# A nanobody on the helical face of a LuxR-type domain

The surface this nanobody covers is mostly helical, with short loops that add to its edge. It mixes exposed leucines and alanines with polar and charged side chains. It belongs to an HTH luxR-type domain-containing protein from an unclassified Methylosinus, and the sequence shown may be just one domain of that protein.

Target: MSKKGLCFPGTNPADRLTPAEDQVMGLAAEGMTRKDIASALALREGTIHNRLSTIFDKLSARSMSEAVEAWRARREAA

Starting nanobody: QVQLQESGGGLVQAGGSLRLSCAVSGSDFIFNAMGWYRQAPGKQREFVASITSDGRTNYRDSVKGRFTISRDNAKNTVYLQMNSLKPEDTAVYYCNALYNPDEDSGDFDNYWGQGTQVTVSS

Every structure and every effect on binding here comes from computation, not experiment. Numbering runs sequentially along each chain rather than by an antibody scheme. Each design is made from the template, the best design so far, and compared with it.

## CDR contacts along the target's S39 to R51 stretch

The first design combines S50W in CDR2 with G106W in CDR3. In the template, S50 hydrogen bonds to the backbone of target A40, and the backbone of G106 bonds to target R51. The pair vs. the template: predicted binding is weaker.

W50 packs on the target's L27 and A40, and W106 spreads over its A20, E21, V24, L43, I48 and R51. Both original hydrogen bonds disappear, however, and the pose shifts. Making room for two tryptophans may cost more than their packing returns. The template stays.

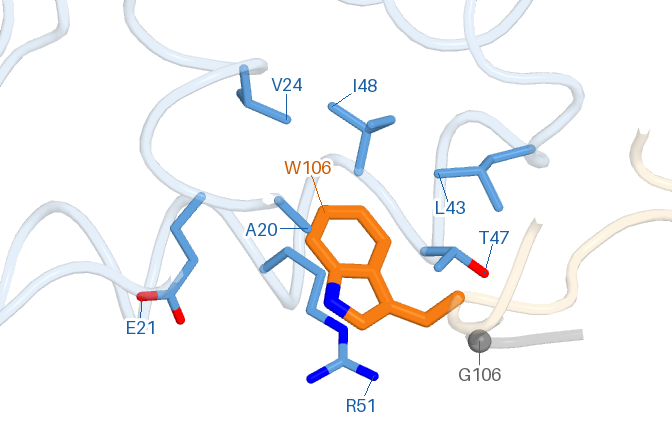
G106W near target A20, E21, V24, L43, I48 and R51, with the old binder laid onto the new pose, the old residue gray, the new one orange and target residues blue. Dashes in these pictures mark polar contacts in a single prediction; the discussion ignores those that don't recur across predictions.

Next come N32D, T52S and D109Y. Binder N32 grazes the target's L41 and A42, T52 packs on A42, and D109 has no lasting contact. Judged against the template, the three are predicted to confer diminished binding.

D32 only brushes target A42, while neither S52 nor Y109 holds a contact. Binder Q44 and W112 also lose their packing, and R56 loses a hydrogen bond. Removing threonine's methyl group may loosen the fit at A42, though the changes cannot be separated.

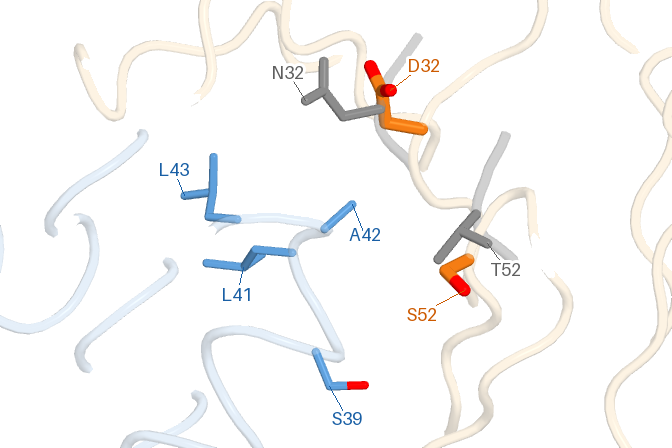
T52S and N32D beside target S39, L41, A42 and L43.

R56L and S105L put leucines at two polar sites. Binder R56 hydrogen bonds to target S39, including its backbone, and S105 lightly touches target T47. These changes within the binding region are predicted to disfavor binding.

The model finds no reliable placement for this binder, so its new contacts are unknown. A leucine side chain cannot reproduce arginine's hydrogen bonds, which is one plausible cost.

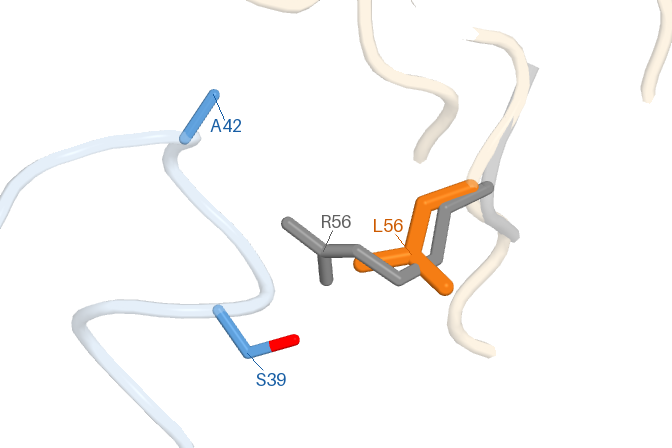
R56L beside target S39 and A42.

Another design carries N32Y, S50I and D107Y. Binder N32 sits lightly against the target's L41 and A42, S50 bonds to the A40 backbone, and D107 forms a salt bridge with target R51. Together the changes make predicted binding much weaker.

The docking is too uncertain to interpret. Isoleucine has no side-chain hydrogen-bond donor and tyrosine has no negative charge, so two polar links are probably forfeited at once.

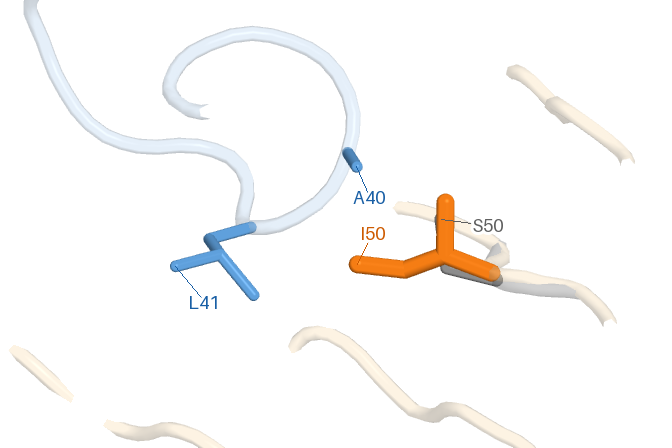
S50I near target A40 and L41, with the variant laid onto the template's pose.

## The hydrophobic patch and its polar rim

N32Y is now paired with F108I. Binder N32 makes only glancing contact with the target's L41 and A42, whereas F108 packs on its A20 and L43. This pair vs. the template: far weaker predicted binding.

No dependable pose emerges. Isoleucine is hydrophobic but may not cover the patch as a phenyl ring does. Both designs containing Y32 fare very poorly, so that residue could also be responsible.

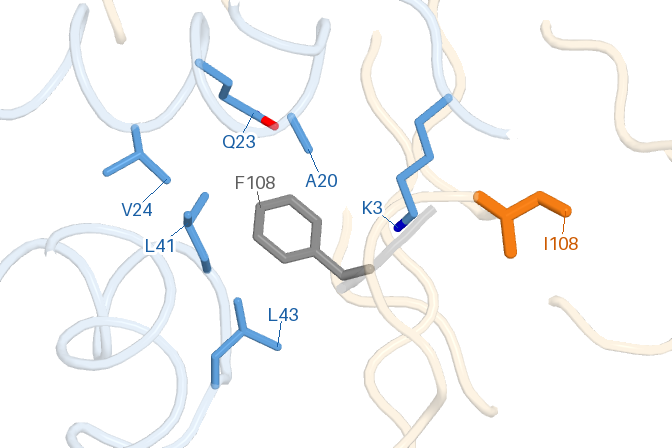
F108I near target A20, Q23, V24, L41 and L43, with the variant laid onto the template's pose.

L98K and G106T both alter CDR3. L98 packs on target L41, and G106 offers its backbone to target R51. Judged against the template, they are expected to confer greatly diminished binding.

The complex is not modelled with confidence. Lysine would bring a charge against a hydrophobic leucine, and threonine may restrict a loop shape that glycine allows.

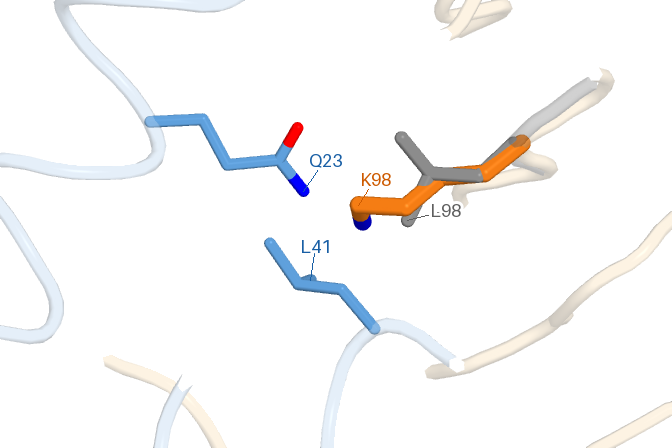
L98K near target Q23 and L41, with the variant laid onto the template's pose.

The next changes are A33D and S105R. In CDR1, A33 packs on target L41, while S105 in CDR3 just reaches target T47. Within the binding region, this combination strongly disfavors binding in the prediction.

The binder has no settled position. A carboxylate against L41 would probably be costly to bury, and R105 may be repelled by the nearby target R51.

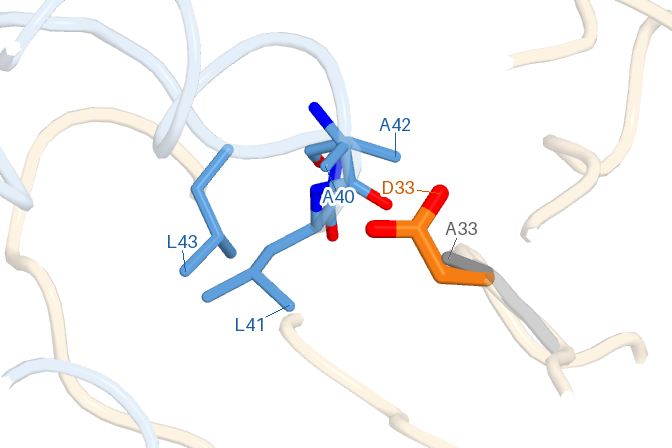
A33D near target A40, L41, A42 and L43, with the variant laid onto the template's pose.

N96T, S105Y and G106W follow. Binder N96 hydrogen bonds to target Q23, S105 skims target T47, and the G106 backbone bonds to target R51. The trio makes computed binding far weaker.

There is no trustworthy structure to inspect. Threonine may be too short to reach Q23, and two adjacent aromatic residues may distort the loop.

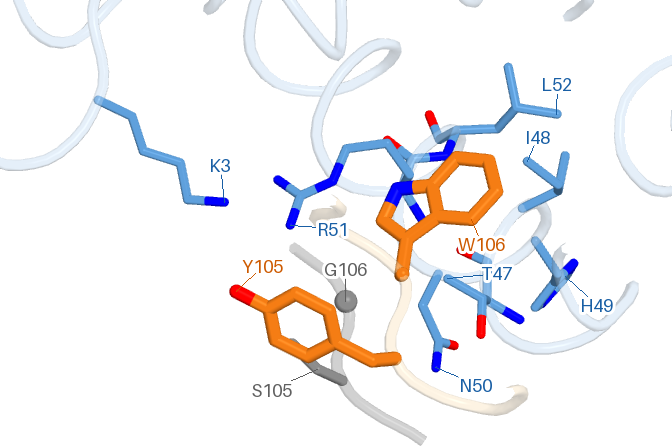
G106W and S105Y near target T47 through L52, with the variant laid onto the template's pose.

## Around the target's S39, Q23 and R44

N58G accompanies S105E. Binder N58 hydrogen bonds to target S39, backbone included, and packs on target A40, while S105 has only its faint contact with T47. The two vs. the template: weaker binding is predicted.

The pose is again uncertain. Glycine removes the side chain that makes those CDR2 contacts, a likely cost. Position 105 has now appeared in several unsuccessful designs, but never alone, so its own preference is unresolved.

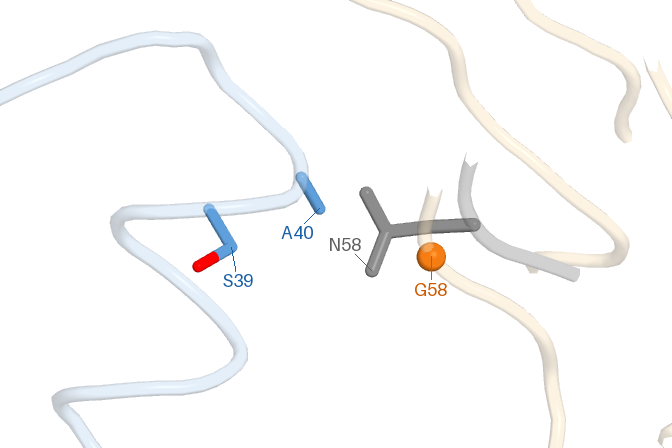
N58G beside target S39 and A40.

N96R and N110G replace two binder asparagines that each hydrogen bond to target Q23. Judged against the template, the pair is predicted to confer sharply diminished binding.

No convincing complex forms in the model. Glutamine's amide can both donate and accept hydrogen bonds, which suits asparagine partners. A long, charged arginine and a glycine are unlikely to rebuild that arrangement.

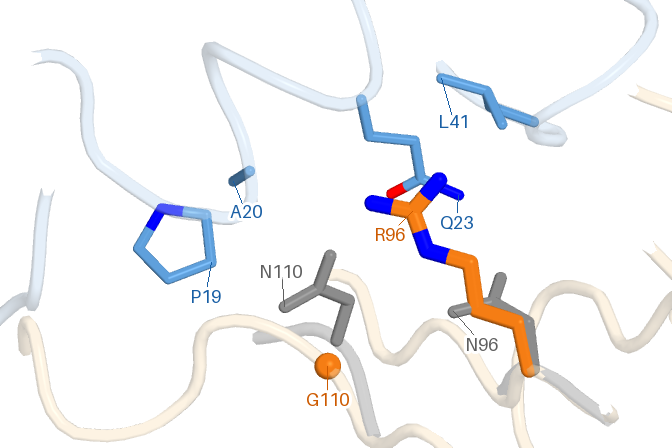
N110G and N96R near target P19, A20, Q23 and L41, with the variant laid onto the template's pose.

S50G and E103A shorten two side chains. Binder S50 bonds to the target's A40 backbone. E103 packs on and forms a salt bridge with target R44, and also makes a backbone hydrogen bond to target T47. These changes in the binding region are expected to disfavor binding.

G50 has no stable contact, and A103 merely grazes R44. Binder Y37 gains packing on target Q23, but binder F47 leaves A40 and N58 loses its bond to the S39 backbone. The missing polar links at two separate sites probably account for the decline.

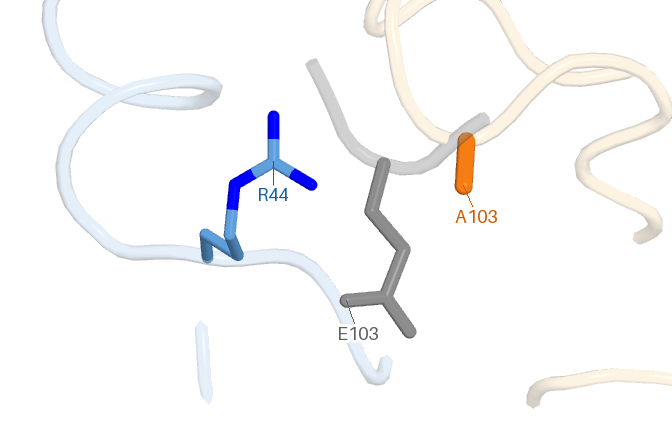
E103A beside target R44.

## CDR1 and CDR2 over the target's D36 to L43

T52F and N100R enlarge two binder residues. T52 rests on target A42, and N100 on target L43. The changes make predicted binding much weaker.

The model cannot place the binder securely. Phenylalanine may crowd the loop at A42, while arginine would carry a positive charge toward L43 and the neighboring target R44.

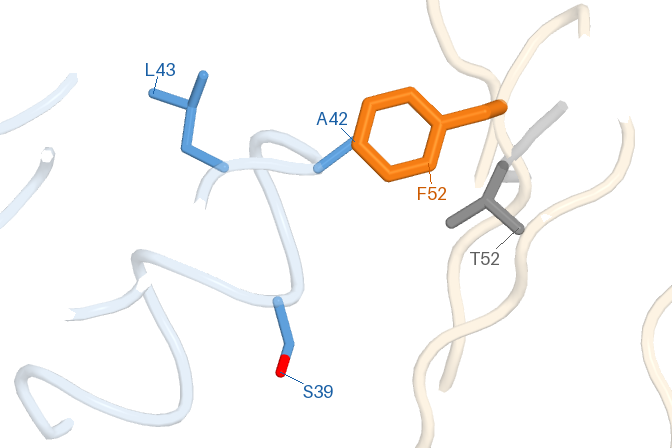
T52F beside target S39, A42 and L43.

A33F comes with N110Q. Binder A33 packs on target L41, and N110 hydrogen bonds to target Q23. This pair vs. the template: much weaker in predicted binding.

Its pose is unreliable. A phenyl ring may not fit where a methyl group sits, and glutamine's extra carbon may misplace the amide. Either could explain the result.

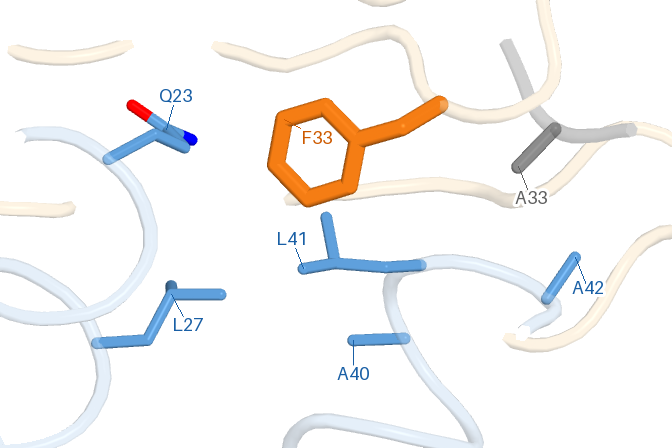
A33F near target Q23, L27, A40, L41 and A42, with the variant laid onto the template's pose.

The next design combines N32S, S50H and N58Y. Binder N32 brushes the target's L41 and A42, S50 bonds to the A40 backbone, and N58 bonds to S39 and packs on A40. Judged against the template, the three are predicted to confer improved binding.

S32 only grazes target A42, and H50 preserves the bond to the A40 backbone. Y58 still hydrogen bonds to S39 and packs across the target's M32, S39 and A40. In the framework, binder Q44 moves from target W71 to R75, and binder F47 loses its contacts with E30 and A40. Broader packing with polar links retained is a plausible explanation, though no single change is isolated. All three carry forward into the new template.

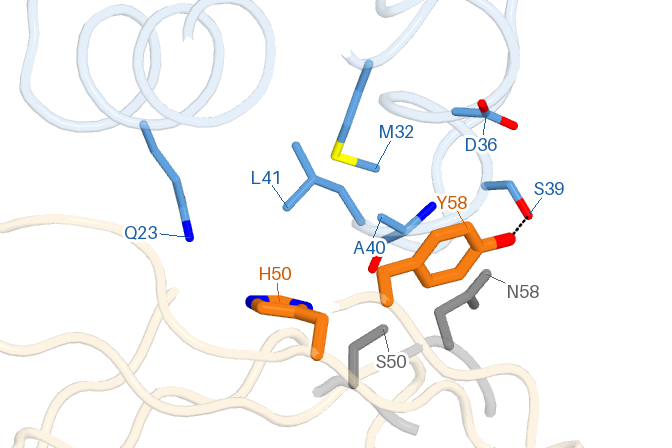
N58Y and S50H near target M32, D36, S39, A40 and L41.

A33V and Y58H are made on that template. Here binder A33 only lightly touches the target's A40, L41 and A42, while Y58 covers its M32, S39 and A40 and bonds to S39. Within the binding region, the pair is predicted to favor binding.

V33 packs on target L41, although binder L98 loses its contact there. H58 keeps the S39 bond and the packing on S39 and A40. Binder F47 now reaches target M32, and E103 regains contacts with the target's R44 and T47. Valine may offer a useful amount of hydrophobic bulk without the charge of aspartate or the size of phenylalanine, but H58 may contribute too. This design becomes the template.

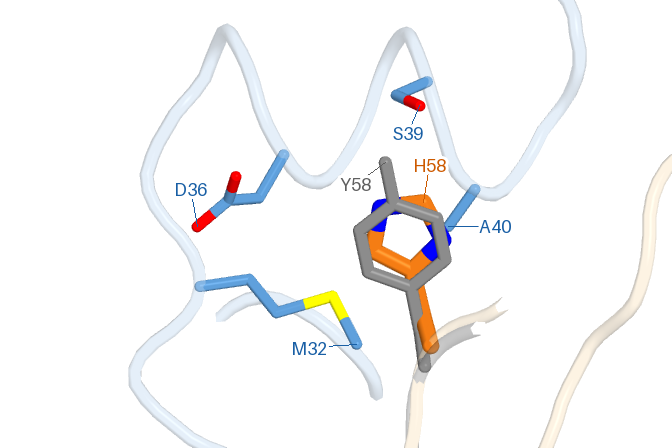
Y58H beside target M32, D36, S39 and A40.

H50S and H58Y return two positions to residues seen earlier. Binder H50 bonds to the target's A40 backbone, and H58 bonds to S39 and packs on S39 and A40. The two changes make predicted binding stronger.

S50 keeps the A40 bond. Y58 now hydrogen bonds to target D36 and packs on D36, S39 and A40. Binder Y37 gains packing on target L27 and the F47 backbone bonds to E30 again, while V33 loses its packing on L41. Tyrosine's longer reach may help, and serine may let the framework settle differently. The contacts do not fully explain why the ranking of these residues depends on their neighbors. Both changes are kept.

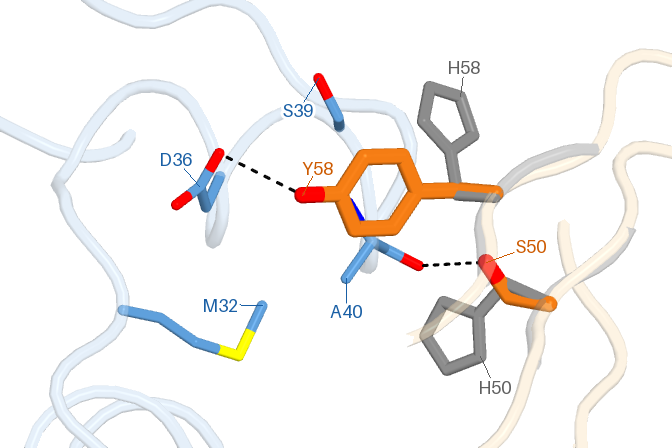
H58Y and H50S near target M32, D36, S39 and A40, with the old binder laid onto the new pose.

## The whole interface

This last design is the best overall, with a confidently modelled interface and far stronger predicted binding than the start. Its net changes are N32S, A33V and N58Y.

Final nanobody: QVQLQESGGGLVQAGGSLRLSCAVSGSDFIFSVMGWYRQAPGKQREFVASITSDGRTYYRDSVKGRFTISRDNAKNTVYLQMNSLKPEDTAVYYCNALYNPDEDSGDFDNYWGQGTQVTVSS

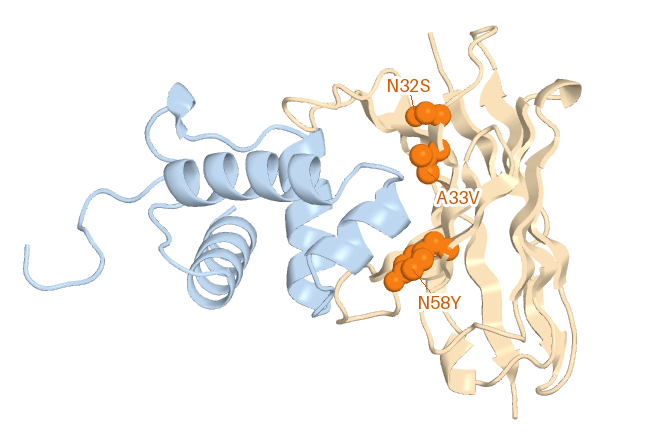
The final complex, with the target pale blue, the binder pale orange and side chains that differ from the start shown as orange spheres.

The predictions favor a polar network around target Q23, supplied by binder Y37, N96 and N110, with W112 packed alongside. They favor hydrophobic cover from binder L98 and F108 over the target's A20, L41 and L43, and from binder F47 over L27 and A40. At the edges, opposite charges pair binder R60 with target E30, and binder E103 with target R44.

In CDR2, the favored designs have a hydrogen-bond donor at position 50 for the target's A40 backbone, either serine or histidine. Position 58 suits a ring that can both pack and hydrogen bond, with tyrosine reaching target D36 in the best design. CDR1 does best with modest side chains, serine at 32 and valine at 33.

The predictions argue against charges facing the hydrophobic patch, large aromatics at binder positions 32, 33, 52 and 106, and loss of the partners for the target's Q23, A40 backbone and R44. Because every design combines changes, these preferences are inferences from combinations rather than separately established effects.